# Reading a nanobody interface with a CHRD domain protein

The target was a CHRD domain-containing protein from an Alphaproteobacteria bacterium, possibly just one domain of it.

Target sequence: MRQTALALGILACGLASGCMPMQMGSVNLGGTLNGASEVPPTRSVGTGSASAVLTSQIRTLTYTVQYSGLTGPATAAHFHCPADPGANAGVAVPINGNLASPIQGSATLGDSQIQDFLNNKCYVNIHTQAYPGGEIRGQMMRMQ

Starting nanobody (VHH, 112 residues): EVQLVESGGGLVQAGGSLRLSCVASGIDISNDELAWYRQPPGNERDWVATINGGDTRYADSVKGRFTVSRDNAKNTLYLQMNSLEPEDTATYYCWDYDSEIWGQGTLVTVSS

The two are predicted to dock like this:
Amino acid sequence: MRQTALALGILACGLASGCMPMQMGSVNLGGTLNGASEVPPTRSVGTGSASAVLTSQIRTLTYTVQYSGLTGPATAAHFHCPADPGANAGVAVPINGNLASPIQGSATLGDSQIQDFLNNKCYVNIHTQAYPGGEIRGQMMRMQ
Amino acid sequence: EVQLVESGGGLVQAGGSLRLSCVASGIDISNDELAWYRQPPGNERDWVATINGGDTRYADSVKGRFTVSRDNAKNTLYLQMNSLEPEDTATYYCWDYDSEIWGQGTLVTVSS
């Protein structure tokens, strides 16, 4: 039998409260939302920022979207996949609940959605009455 | 061919009720986020209501009077309109956020 005594040396995390295991499936994503990024582009002066944590082990996306300067109240918000900047995709992850800034929520993802997020193929957008197809948009990019 | 077709519009007296339907063909809308919009005569299109699964949102002007719902087995979106007012007079459109398709519209006229 091989002893992995050096694997027990990882117990160098001997501080009872300070030891946090690395989560292998956790990825940070971010994006900047503006009208120029919509397809077709909008003349909106609205802006936003999005951040998300993808935890693949539990298939969970946790997100925050902040925005200001929209032409009116948000009527819908979504993550769309798969698309590069300049292309459109269908709704992959709807954003439910309160759409007032900041938008906060989580979603459980399927395998293809996880891969799309990991490959930077997802964007988030915010719809308004004036822009039913979307007012501001940002690509969700892995942060590294 | 992909289509959204609204029906159920007509002339109704103030205080009355109508139920609009939007039937999809050529696409399955059962997992889509869907909305109702309306266009009053001579005005721009206004958002009315949105449905996604069990989550619904309404414009302030229709809250408490209108109810959006869906029947996935019939591939159909509904709008129940109660306590209608003359200001509700408009052509009503369904909108699919996923496919970005509009219906053809159905006219609702509310007389005083």

Residues are numbered sequentially along each chain, without an antibody numbering scheme. All structures and outcomes here were computed, with binding judged from predicted complexes rather than measured.

The site on the target combined strand residues, including Thr75, Ala76, His78, Pro94 and His127, with loops bearing Val91, Asn96, Leu99, Gln129 and Pro132. The nanobody met it with all three CDR loops and part of its framework, where Tyr37, Asp46 and Trp47 gathered around the target's Gln129. Each substitution below was made in the binder and compared with the current lead, initially the starting design.

## Trial 1: D98I

Asp98, in CDR3, rested against the target's Val91. Replacing it with isoleucine made the design rank worse, and no reliable pose emerged. A hydrophobic side chain might seem a natural partner for valine, but this position may prefer something polar.

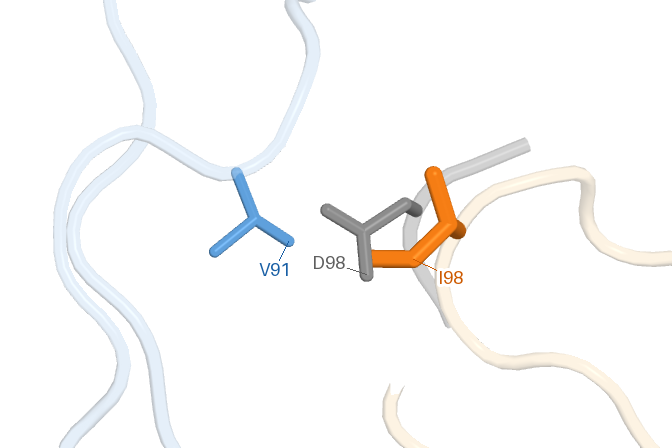
D98I beside Val91, with the old side chain in gray, the new one in orange and target residues in blue. The close-ups each come from a single predicted structure, whose polar contacts are dashed; the text counts only contacts that most of the models share.

## Trial 2: Y97H

The neighboring Tyr97 lay against the target's Ala76, His78 and His127. With histidine there, the nanobody was far less likely to bind, by the model, and could not be placed with confidence. The smaller, more polar ring probably covered this patch poorly.

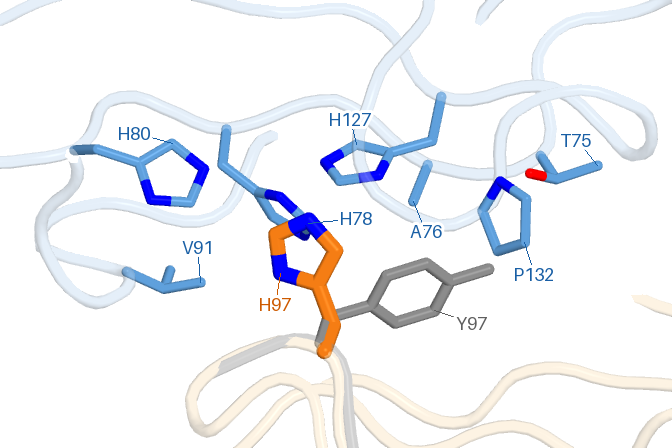
Y97H laid onto the earlier pose, near target residues including Ala76, His78 and His127.

## Trial 3: D55Y

In CDR2, Asp55 touched the target's Asn96 and hydrogen-bonded to the backbone of Gly97. The tyrosine variant ranked far higher and became the current lead.

Tyr55 kept the Asn96 contact without that hydrogen bond, while the binder's Arg57 gained bonds to the target backbone at Ile95 and Gly97. A broad ring may cover this loop better than a carboxylate, which is costly to strip of water.

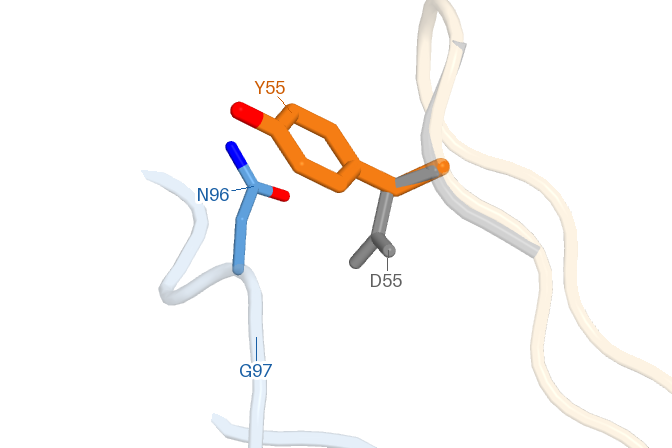
D55Y with the target's Asn96 and Gly97.

## Trial 4: N52L

Asn52, also in CDR2, sat against the target's Pro94 and hydrogen-bonded to Asn96. Leucine in its place ranked far worse. It still touched Pro94, but its hydrocarbon side chain could not bond to Asn96, the likely source of the penalty.

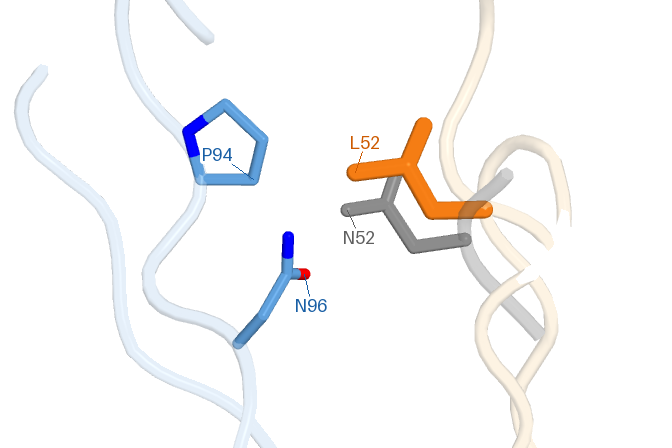
N52L with the target's Pro94 and Asn96.

## Trial 5: R57Y

Arg57 of CDR2 bonded to the target backbone at Ile95 and Gly97 and leaned on Leu99. Changing it to tyrosine sent the design far lower in the ranking, with no dependable pose. Arginine can offer hydrogen bonds to several backbone carbonyls at once, which a rigid ring with one hydroxyl probably could not match.

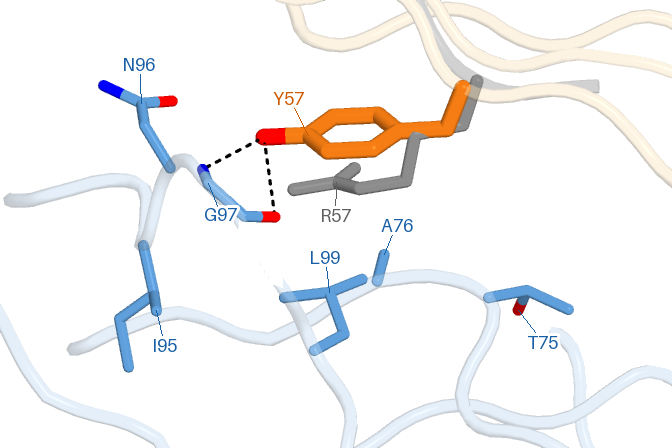
R57Y among target residues including Ile95, Gly97 and Leu99.

## Trial 6: D98N

This substitution removed the charge from Asp98, next to the target's Val91, while preserving its shape. The design ranked about the same, and the lead stayed in place.

Asn98 still touched Val91, so the charge seemed dispensable. Arg57 lost its bonds to Ile95 and Gly97 at no evident cost, a caution against explaining a ranking by those bonds alone.

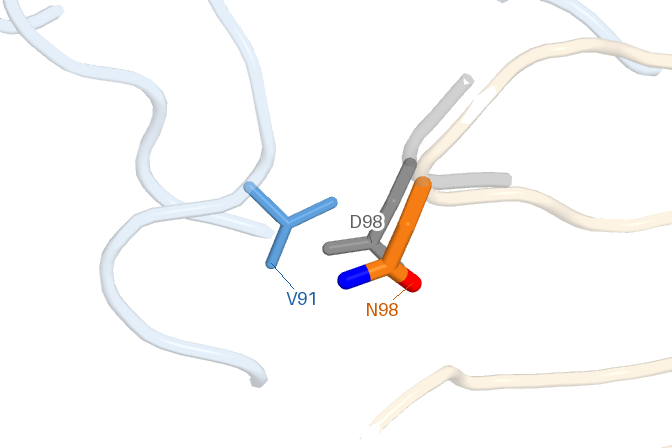
D98N beside the target's Val91.

## Trial 7: R57Q

Glutamine was next to replace Arg57, the binder's link to the target's Ile95, Gly97 and Leu99. By the model, this variant was far less likely to bind, and its placement was uncertain. Glutamine can donate hydrogen bonds, but it is shorter and neutral, suggesting that arginine's reach or charge mattered.

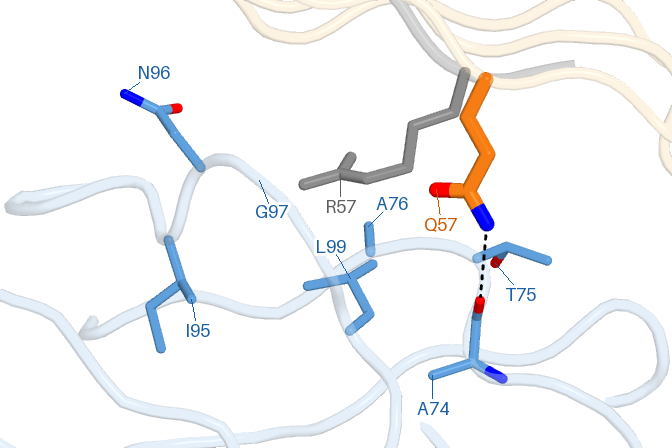
R57Q among target residues including Thr75, Ile95, Gly97 and Leu99.

## Trial 8: Y55L/D98N

Tyr55, against the target's Asn96, became leucine, while Asp98, against Val91, became asparagine. Together they ranked lower than the current lead.

Both new residues kept those partners, and Arg57 again lost its bonds to Ile95 and Gly97. Since D98N alone had made little difference, leucine was the likelier cause. Hydrophobicity apparently could not stand in for tyrosine's flat ring and hydroxyl.

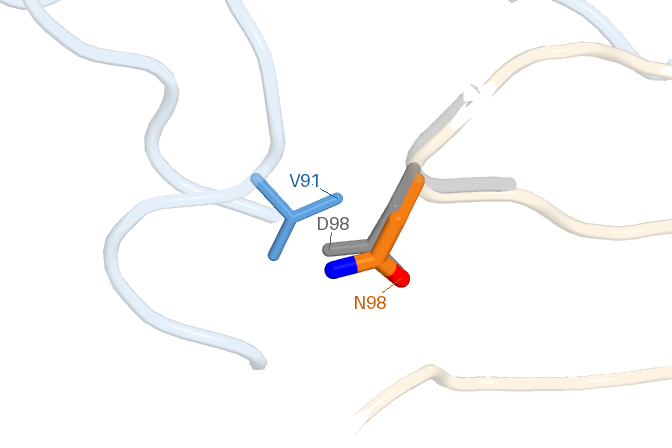
The D98N substitution of this pair, beside the target's Val91.

## Trial 9: N52S

Serine shortened the side chain at Asn52, which touched the target's Pro94 and bonded to Asn96. The variant ranked better and took over as the current lead.

Ser52 gave up Pro94 but kept the hydrogen bond, the reverse of leucine's trade. That pointed to Asn96 as the more valuable partner, and a small hydroxyl may have reached it with less crowding.

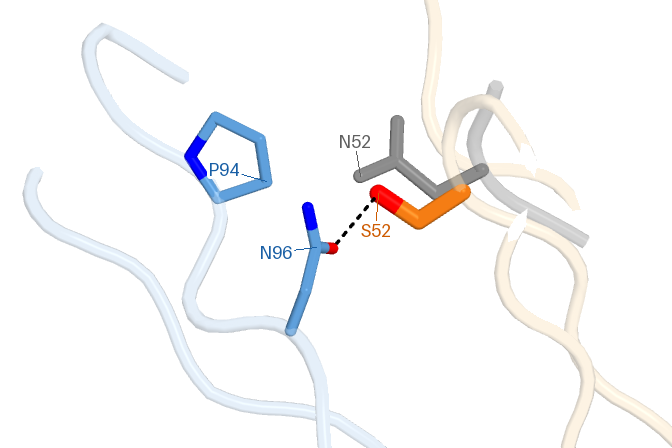
N52S with the target's Pro94 and Asn96.

## Trial 10: R57S

Serine was then tried in place of Arg57, which still spanned the target's Ile95, Gly97 and Leu99. The design ranked worse. Ser57 made no lasting contact with the target, presumably being too short. The contacts did not explain why it cost less than glutamine or tyrosine.

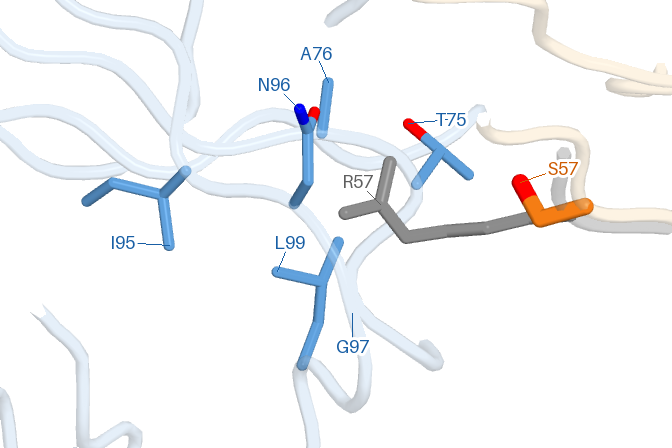
R57S among target residues including Ile95, Gly97 and Leu99.

## Trial 11: D28T/D98S

Asp28 in CDR1, which had no stable target contact, became threonine, and Asp98, beside the target's Val91, became serine. The model found this pair more likely to bind, and both substitutions were carried forward.

Thr28 also made no stable contact, whereas Ser98 nestled against Gly90 and hydrogen-bonded to the Val91 backbone. That fit is a plausible reason for the gain, but neither substitution was tested alone, and each also removed a negative charge.

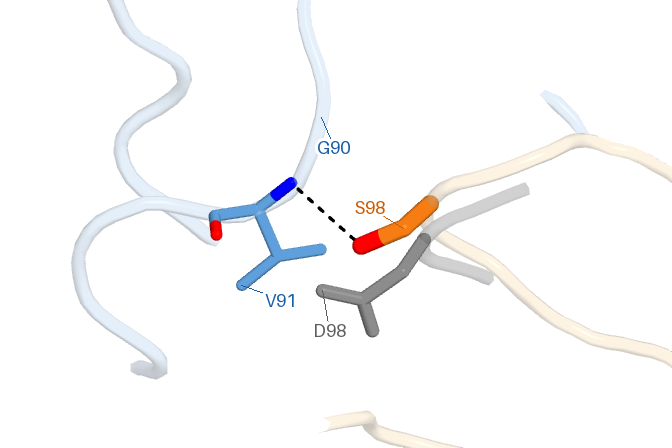
The D98S substitution of this pair, with the target's Gly90 and Val91.

## Trial 12: Y97W

Tryptophan enlarged the ring of Tyr97, over the target's Ala76, His78 and His127. This design ranked lower.

Trp97 kept those partners and added Val91, and new hydrogen bonds formed from the binder's Arg45 backbone to Gln129 and from Arg57 to the Thr75 backbone. However, packing was lost between Glu33 and the target's His78, Tyr37 and Pro132, and Trp47 and Gln129. The extra bulk seems to have shifted the rest of the binder.

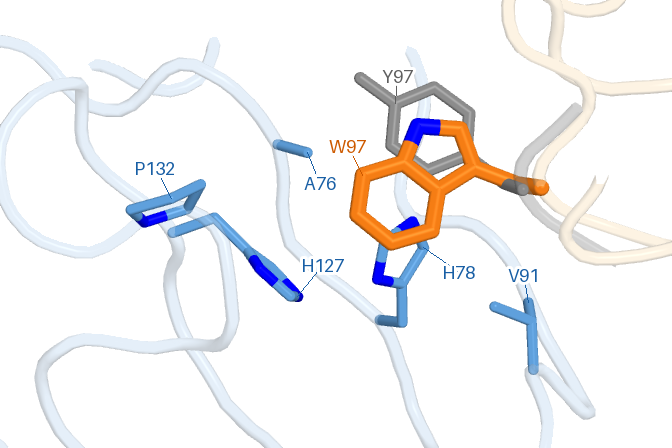
Y97W with the target's Ala76, His78, Val91, His127 and Pro132, the old binder laid onto the new pose.

## Trial 13: T50S

Thr50, in CDR2, hydrogen-bonded to the backbone of the target's Thr75. Trimming it to serine gave a design that ranked higher and became the current lead.

Ser50 only grazed Thr75, and the binder's Glu33 stopped packing against His78, but Tyr55 gained a hydrogen bond to the target's Gly97 backbone. Removing a methyl group may have let CDR2 settle more comfortably.

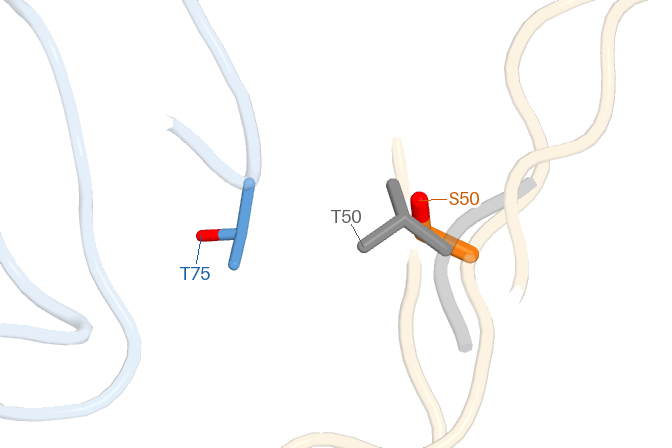
T50S beside the target's Thr75.

## Trial 14: S52D

Aspartate replaced Ser52, the hydrogen-bond partner of the target's Asn96. The nanobody became far less likely to bind, by the model.

Asp52 touched Pro94 but missed Asn96, and the binder's Ser98 lost contact with Gly90. Although shaped like the original asparagine, aspartate cannot donate a side-chain hydrogen bond, and its charge may have been left poorly satisfied.

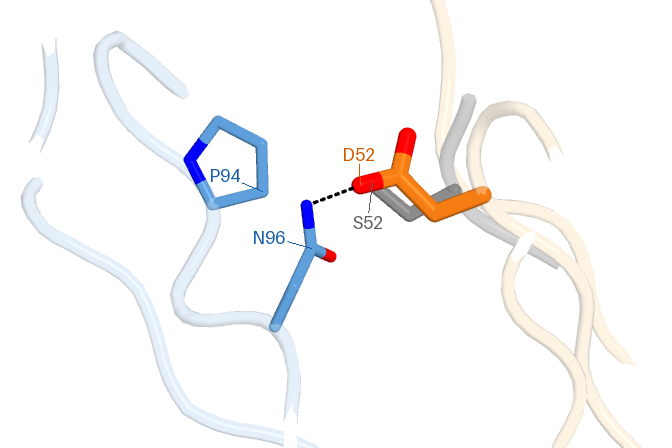
S52D with the target's Pro94 and Asn96.

## Trial 15: E33Y

Glu33, in CDR1, hydrogen-bonded to the target's His78. A tyrosine here ranked far worse.

Tyr33 bonded to Thr75 and pressed against Ala76, His78 and His127, while the binder's Tyr37 gained contact with Gln129. But Ser52 switched its bond from Asn96 to His78, and Tyr55 lost hold of Gly97. Crowding the patch that Tyr97 had been covering probably disturbed CDR2's grip.

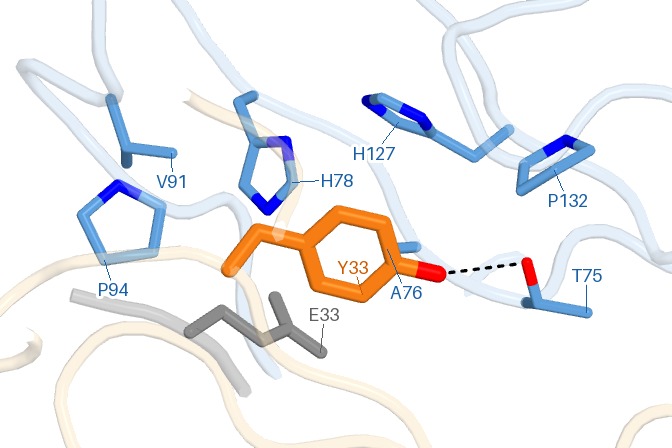
E33Y among target residues including Thr75, Ala76, His78 and His127.

## Trial 16: S52V

Valine was substituted for Ser52, which bonded to the target's Asn96. The result ranked below the current lead. Val52 touched Pro94 instead, and the binder's Tyr55 lost its bond to Gly97. As with leucine and aspartate, the Pro94 contact apparently could not make up for losing Asn96.

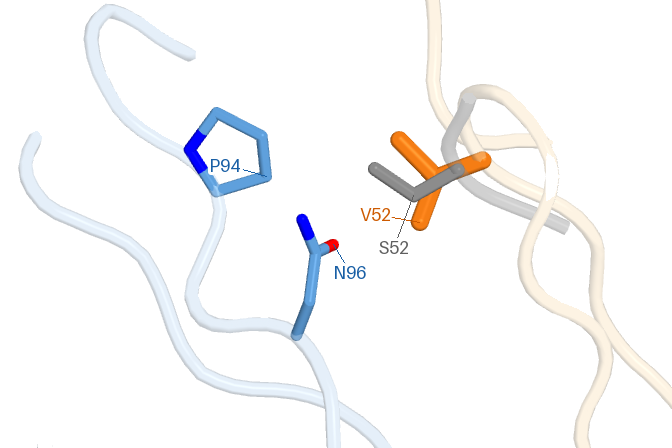
S52V with the target's Pro94 and Asn96.

## Trial 17: Y97K

Lysine put a flexible, positive side chain in place of Tyr97's ring over the target's Ala76, His78 and His127. The variant ranked far lower.

The nanobody adopted a different pose, with Lys97 forming a salt bridge to the target's Glu38 and both touching and backbone-bonding Gly133. The ring had probably helped anchor the original orientation, and the new salt bridge did not compensate.

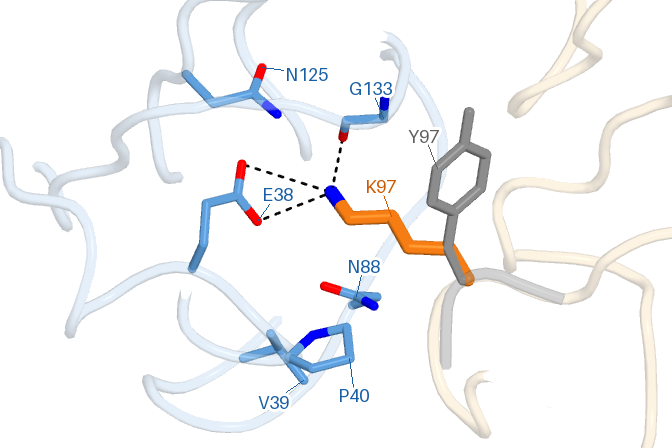
Y97K near target residues including Glu38 and Gly133, the old binder laid onto the new pose.

## What this target wants from a binder

The best design, from trial 13, carried D28T/T50S/N52S/D55Y/D98S. It ranked far better than the start, with a confidently predicted interface.

Final sequence: EVQLVESGGGLVQAGGSLRLSCVASGITISNDELAWYRQPPGNERDWVASISGGYTRYADSVKGRFTVSRDNAKNTLYLQMNSLEPEDTATYYCWDYSSEIWGQGTLVTVSS

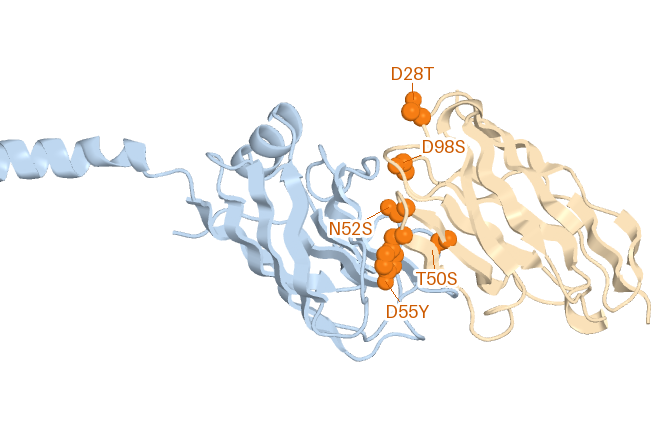
The final complex, with the target in pale blue, the binder in pale orange and side chains that differ from the start as orange spheres.

The predictions favored tyrosine at binder position 97, over the target's Ala76, His78 and His127, with Glu33 bonding to His78. Along the target's Ile95 to Leu99 loop, they favored a small hydrogen-bonding residue at 52, tyrosine at 55 and arginine's long reach at 57. Serine suited position 50 and appeared to suit 98, though there it was only tested alongside D28T. The binder's Tyr37, Asp46, Trp47, Trp95 and Trp102 completed the interface around the target's Thr75, Gln129 and Pro132, but were never varied.

The model argued against hydrophobic or acidic residues at 52, leucine at 55, isoleucine at 98, tyrosine at 33, and every replacement tried for Arg57 or Tyr97. Above all, it disfavored bulk that added local contacts while loosening the rest of the interface.